Designing a minibinder for a bacterial DUF4160 protein

How do you cover a greasy patch that has charges around its rim? That is the problem posed by this site on a bacterial DUF4160 domain-containing protein, where phenylalanine, methionine, leucine and isoleucine lie close to lysine, arginine and glutamate. Much of the site is loop, so backbone groups may need hydrogen-bond partners too.

The target sequence is: MPRISMFFGIVVYMYYDDHKPPHFHASYEGLEAMFDFEGNLIKGFMLIRAQKLIKEWCSLHKKELKENWESARESKPLNWVEPLR

The helical minibinder starts as: SAAFAAADANSPERRKLIEEFEEYVDLYLAIEKKIERGGGKYSESEIYRFYDEADRIFREIVAKLQALEEGSEEIEDEFQKAYNELQRKLDEQ

Predicted complex (target, then binder):
Amino acid sequence: MPRISMFFGIVVYMYYDDHKPPHFHASYEGLEAMFDFEGNLIKGFMLIRAQKLIKEWCSLHKKELKENWESARESKPLNWVEPLR
Amino acid sequence: SAAFAAADANSPERRKLIEEFEEYVDLYLAIEKKIERGGGKYSESEIYRFYDEADRIFREIVAKLQALEEGSEEIEDEFQKAYNELQRKLDEQ
Repeated sequence: MPRISMFFGIVVYMYYDDHKPPHFHASYEGLEAMFDFEGNLIKGFMLIRAQKLIKEWCSLHKKELKENWESARESKPLNWVEPLR
Repeated sequence: SAAFAAADANSPERRKLIEEFEEYVDLYLAIEKKIERGGGKYSESEIYRFYDEADRIFREIVAKLQALEEGSEEIEDEFQKAYNELQRKLDEQ
């Protein structure tokens, strides 16, 4: 399970060949959830203050997220995405 | 199985968890308003403790949701909808 970013204790990752719709996974302080590329929660549970940071990060990196999703479905290496500062 | 899923959509346990989440939402919004109105009067450690309290309540709700053995998928969907609605309200502020 490749990590694609990490910021403020949040770890972001994607699975190869994952089910649609396009999404990523994040973990924070023992909670895990799936998010769309707008940062909306799809499944799982996440603290509100962590999701606020995830949503801000998504707004800056939607293109990279889409590119990583395509690479993951093609079993190509994923690229590290610039952490939120 | 199917009958159970439909019945659990309106179960007292489901309603109670949703009500607890709505109370959590009110608490979270009250914390943000309190900090804003404080104009910097609260220390970082005080602010951290405000959010720690809310986070603990959230984790208790999650633990209750995860302890539901059957019909939990529909209740989790309702929870995710309510969660995303809270986030939308926060974005509008």

Every structure and binding effect here is computed, and however plausible, none has been measured. Each candidate is made from, and compared with, the best design so far, called the parent sequence. Edited residues always belong to the binder.

F79, in helix 4, rests against the target's F45. Should F79A be avoided? Yes, predicted binding drops sharply, and the parent sequence stays. No reliable bound arrangement emerges, perhaps because alanine leaves a hollow where a large ring sat.

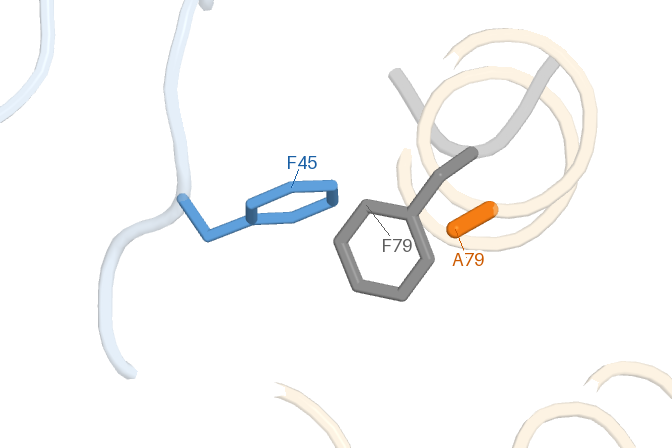
F79A beside target F45, with the old side chain gray, the new one orange and target residues blue. The close-ups each come from a single predicted structure, whose polar contacts are dashed; the discussion ignores those that don't recur across predictions.

In helix 3, D55 touches target L47 and forms a salt bridge with target R49, while L65 meets target F45. Do D55E and L65F together improve, impair or maintain binding? They are predicted to impair it and are dropped. E55 keeps L47 but loses the bridge, and F65 still meets F45 while binder E76 no longer does. A misplaced charge or crowding could be responsible.

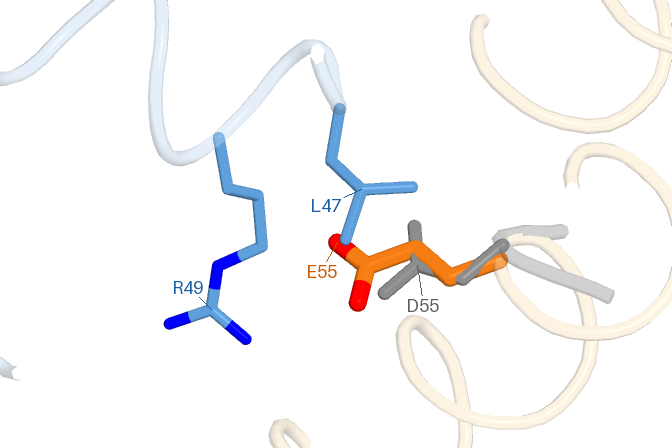
D55E with target L47 and R49.

Y28, in helix 2, leans on target I48, and D55 pairs with target R49. Before Y28F with D55S goes on an order sheet, does it hurt binding? Yes, predicted binding suffers badly, and neither edit is kept. The complex is too uncertain to read contacts from, so the missing hydroxyl and the missing charge both remain suspects.

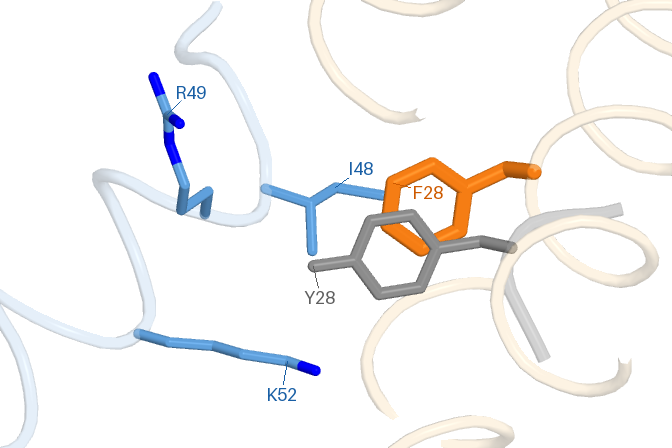
Y28F with target I48, R49 and K52.

Should D55N with L90M be avoided, given that D55 bridges to target R49 and L90, in helix 4, only grazes target I48? Yes, computed binding falls steeply, so the parent sequence stands. Again there is no dependable complex. Asparagine has aspartate's size without its charge, which hints that the bridge matters, although D55 has not been changed alone.

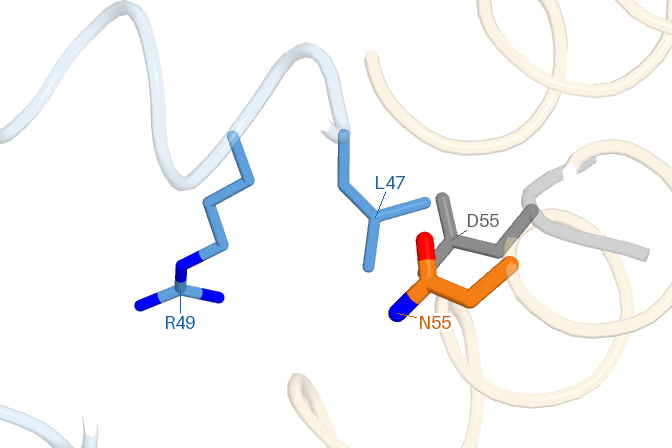
D55N with target L47 and R49.

Y28 covers target I48, and Y51, in helix 3, lies along target R49. What is your estimate for Y28D with Y51L? The pair is expected to impair binding severely and is discarded. The binder cannot be placed with confidence, possibly because removing both rings strips away too much contact surface.

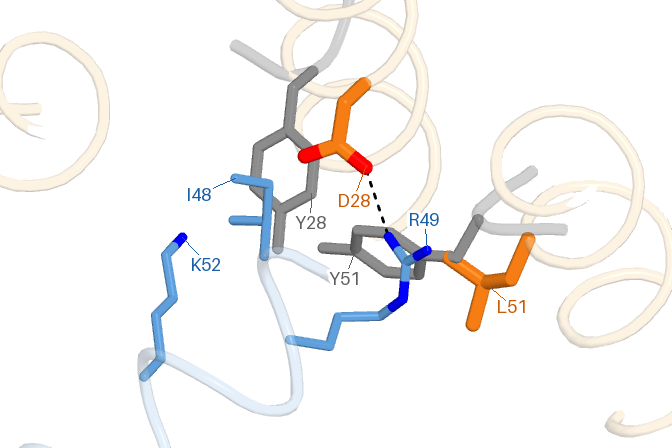
Y28D and Y51L with target I48, R49 and K52.

E70 sits in a loop with no lasting target contact. Q80, in helix 4, touches target L41 and K43 and hydrogen-bonds to the backbone of G44. Would ordering E70K with Q80I cost binding? No, it is predicted to help, and this candidate becomes the parent sequence. I80 lies against target L41, I42 and K43, while binder E76 takes up a bond to G44. The added nonpolar contact is a plausible cause, though E70K may contribute.

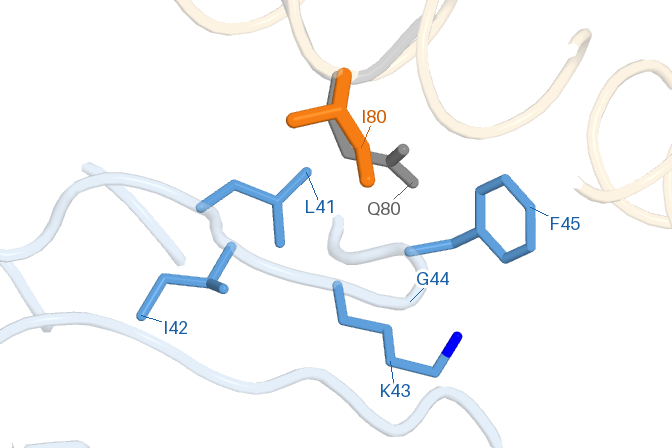
Q80I with the target stretch from L41 to F45.

I80 now covers target L41, I42 and K43, and N84, a turn along, touches L41 and bonds to its backbone. Should I80S with N84I be avoided? No, it boosts predicted binding, and both edits are carried forward. S80 bonds to the target's G44 backbone and nestles against G44 and F45, while I84 covers L41 and I42. Binder F21 and F58 gain contact with F45 and binder Y24 bonds to the target's I48 backbone, though some helix 3 contacts go, including Q66 with F45. A small residue at 80 may let the target loop settle differently while 84 takes over the greasy contact.

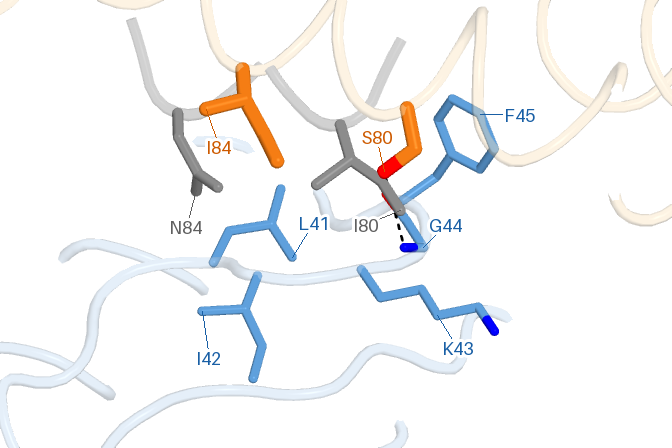
I80S and N84I with target L41 through F45, the old binder laid onto the new pose.

Y24, in helix 2, touches target I48 and bonds to its backbone, and Q87, in helix 4, hydrogen-bonds to target Q51. Do Y24L and Q87I improve, impair or maintain binding? They greatly impair modelled binding and are left behind. I87 reaches I48 and Q51, but L24 has no stable partner, and binder F21 leaves target F45. Losing the tyrosine may outweigh anything isoleucine adds.

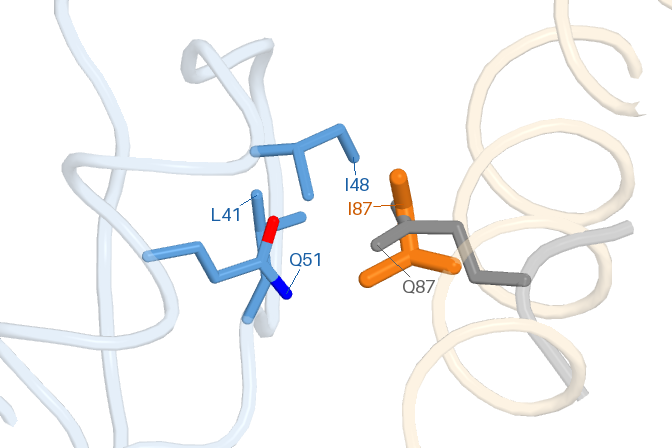
Q87I with target L41, I48 and Q51.

Y51 lies along target R49, and D77, in helix 4, forms a salt bridge with target K43. Before you order Y51F with D77E, does it hurt? Yes, predicted binding suffers greatly, and the parent sequence stays. F51 keeps R49, but E77 loses K43, binder S80 loosens against the target loop, and binder Y24 loses its backbone bond. These contacts cast more suspicion on the longer acid.

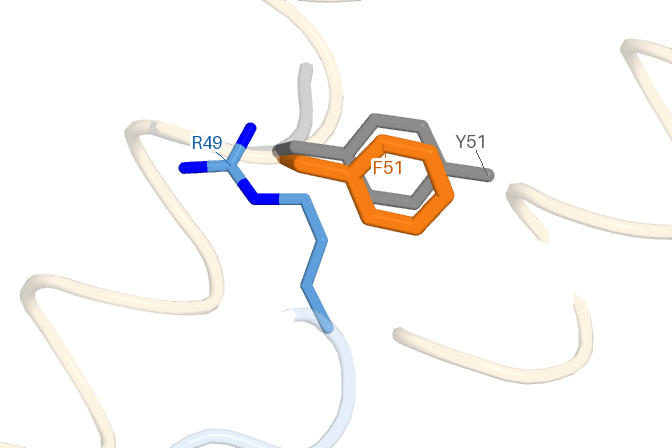
Y51F with target R49.

R59, in helix 3, forms a salt bridge with target E29. Should R59I be avoided? Yes, computed binding drops a long way, so arginine stays. I59 finds target L31 and L47, but the bridge is gone and binder Y24 comes off target I48. Extra grease apparently cannot replace the charge pair.

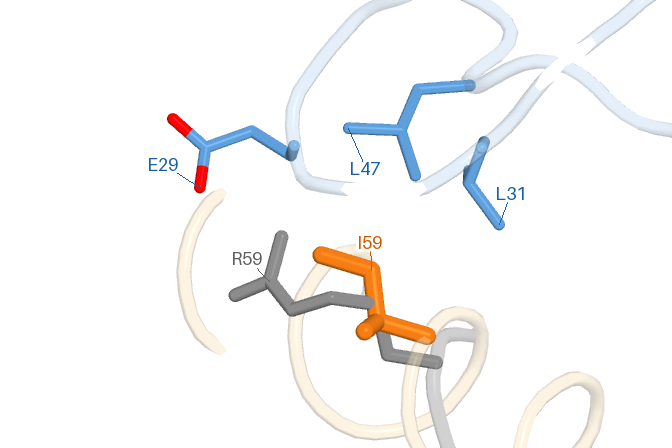
R59I with target E29, L31 and L47.

F21, in helix 2, touches target F45, and S80 fits against G44 and F45, bonding to the G44 backbone. How do you expect F21L with S80N to fare? It is predicted to impair binding heavily and is not kept. N80 retains the bond but touches K43 in place of F45, L21 loses steady contact, and binder I84 leaves target I42. Either the lost ring or the added bulk could spoil the fit.

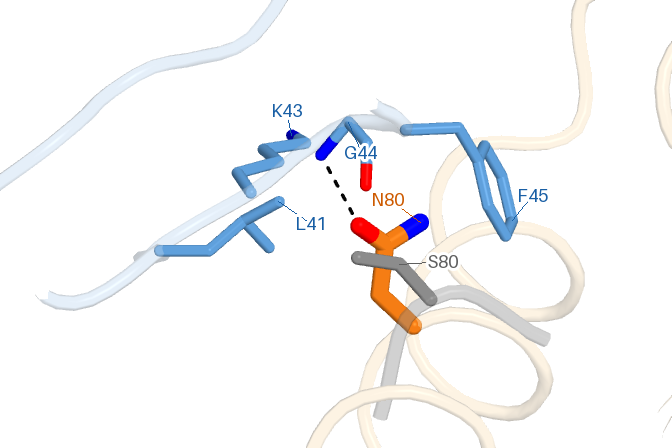
S80N with target L41, K43, G44 and F45.

Y83, in helix 4, presses on target L41 and F45 and bonds to the backbone of M46. Would Y83M hurt binding if you ordered it? Yes, severely by prediction, so tyrosine remains. M83 only brushes target M46, I48 and Q51, and binder F21 and Y24 lose their holds. A flexible chain seems a poor substitute for a rigid ring tipped with a hydroxyl.

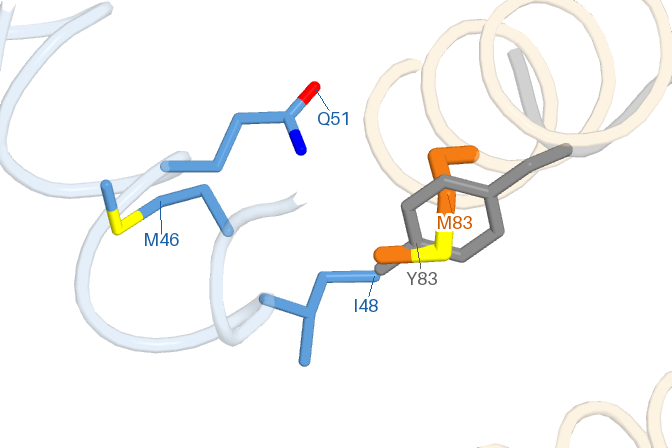
Y83M with target M46, I48 and Q51, the old binder laid onto the new pose.

Y28 now touches target I48, R49 and K52, while Y83 holds target L41, F45 and the M46 backbone. Should Y28E with Y83F be avoided? Yes, expected binding plunges, and both are dropped. E28 keeps only I48, and F83 keeps the ring contacts without the hydrogen bond. The hydroxyl may matter, but its effect cannot be separated from the change at 28.

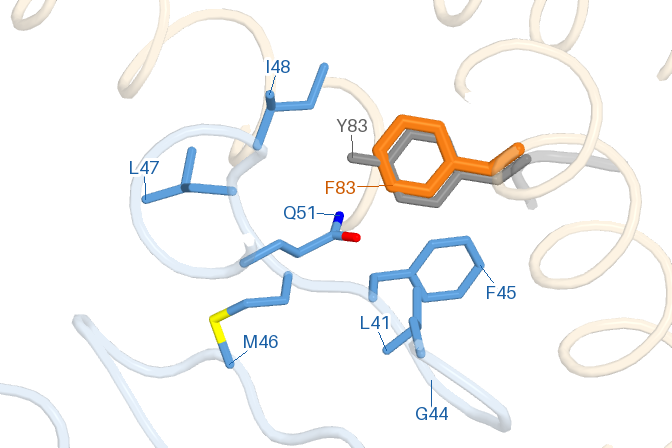
Y83F with nearby target residues, including L41, F45 and M46.

Does Y83I, replacing that same tyrosine against target L41, F45 and M46, improve, impair or maintain binding? It strongly impairs predicted binding, and the parent sequence stands. I83 touches only F45. Together with the methionine result, this suggests that being nonpolar is not enough here.

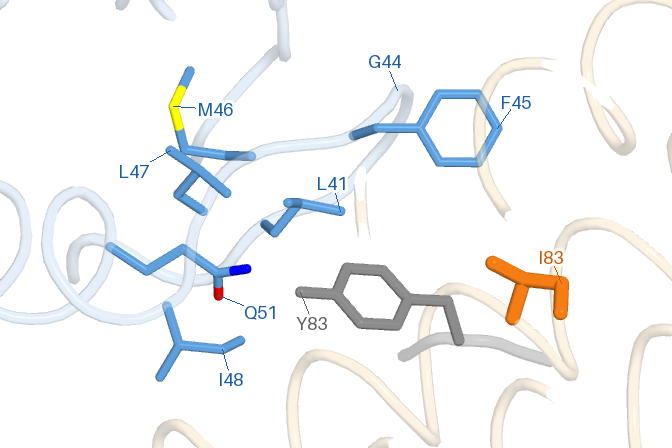
Y83I with nearby target residues, including L41, F45 and M46.

Q87 hydrogen-bonds to target Q51. Before Q87L goes on the order sheet, does it hurt binding? No, it helps predicted binding and joins the parent sequence. L87 trades the hydrogen bond for contact with target L41 and I48, probably burying more nonpolar surface. The earlier isoleucine here did not reach L41 and came with Y24L, so that candidate was no clean test of a greasy residue.

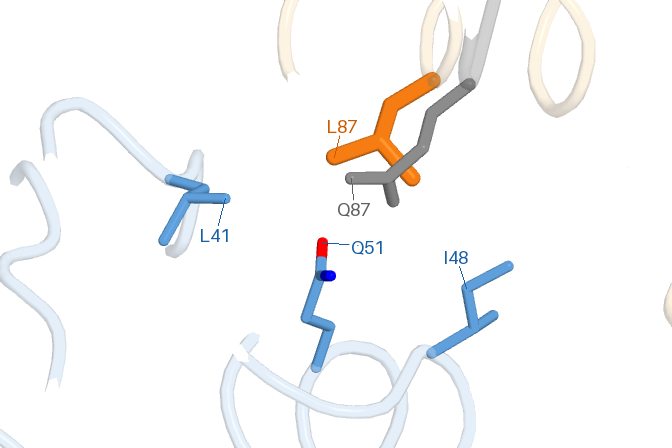
Q87L with target L41, I48 and Q51.

In helix 3, binder Y48 skims target R49, while Y51 lies against R49 and bonds to it through its own backbone. Should Y48D with Y51F be avoided? Not necessarily, since predicted binding is about the same, though the parent sequence is retained. D48 still only skims R49, forming no salt bridge, and F51 keeps the packing without the bond. This tolerance points further toward D77E in the earlier pairing, although the parent sequence has since changed.

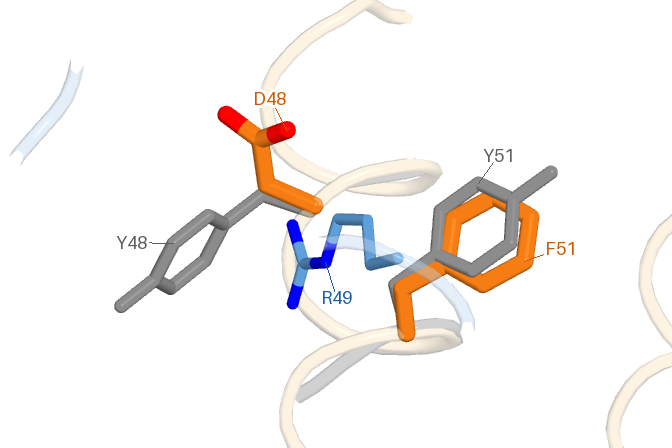
Y51F and Y48D with target R49.

With Y51 against target R49 and F79 against target F45, what do you estimate for Y51F with F79A? Modelled binding is greatly impaired, and the pair is discarded. Both new residues still touch their partners, but binder L90 leaves target I48. Since F79A also fared badly alone, the loss of that ring is the likelier cause.

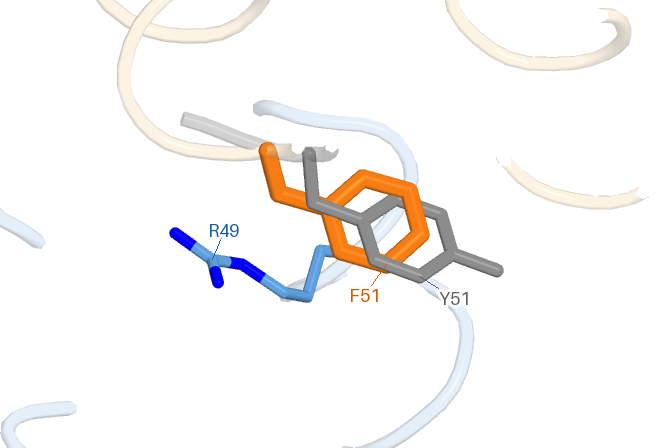
Y51F with target R49.

E78, in helix 4, makes no persistent contact with the target. Would ordering E78D cost any binding? Yes, predicted binding suffers badly, so glutamate stays. D78 has no steady partner either, and the contacts do not explain the result. Aspartate's weaker preference for helices is one possibility.

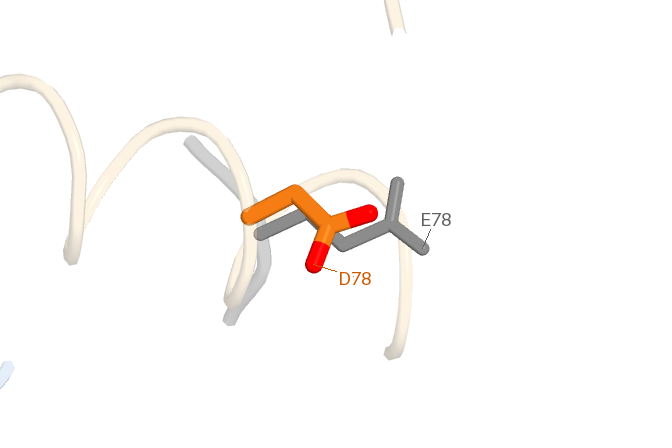
E78D, with no target residue close enough to be drawn.

Y51 lies along target R49, and L90 rests on target I48. Should Y51F with L90V be avoided? Not necessarily, as computed binding is essentially unchanged, but the edits are not adopted. F51 still lies on R49, without the backbone bond, and V90 still reaches I48, which may be all these positions require.

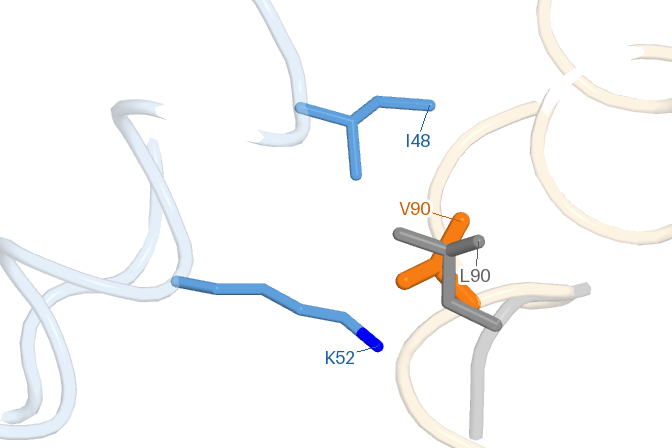
L90V with target I48 and K52.

The best design overall is the candidate that introduced Q87L. It differs from the start by E70K, Q80S, N84I and Q87L, and it is predicted to bind far better, with a confidently modelled interface.

Its sequence is: SAAFAAADANSPERRKLIEEFEEYVDLYLAIEKKIERGGGKYSESEIYRFYDEADRIFREIVAKLQALEKGSEEIEDEFSKAYIELLRKLDEQ

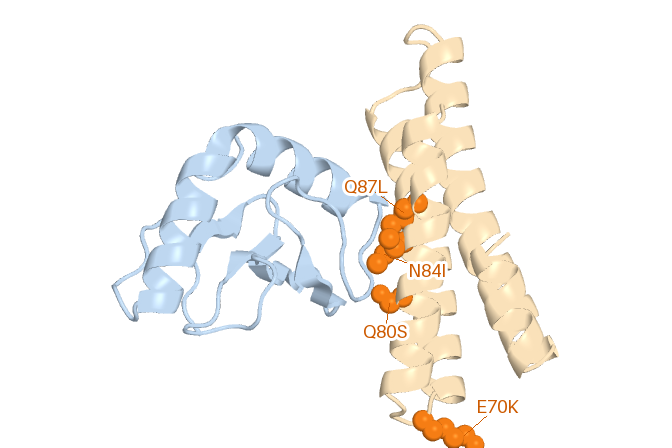
The whole final complex, with the target pale blue, the binder pale orange and side chains that differ from the start as orange spheres.

What, then, does this target want from a binder? The predictions favor an aromatic and nonpolar cradle for target F45, built from binder F21, F58, L65, F79 and Y83, with the clearest evidence for phenylalanine at 79 and tyrosine at 83. They favor leucine at 87 to span target L41 and I48 and, as a pair, a small serine at 80 with a greasy isoleucine at 84. Binder Y24 and Y28 cover target I48, while Y24, S80 and Y83 hydrogen-bond to the target backbone at I48, G44 and M46 respectively.

Around the rim, the predictions favor arginine at 59 opposite target E29 and, less certainly, short aspartates at 55 and 77 opposite target R49 and K43. Binder positions 48, 51 and 90 appear to tolerate some change. The predictions argue against removing the central rings, lengthening or neutralizing the salt-bridging side chains, and assuming that a residue without target contacts, such as E78, is free to change.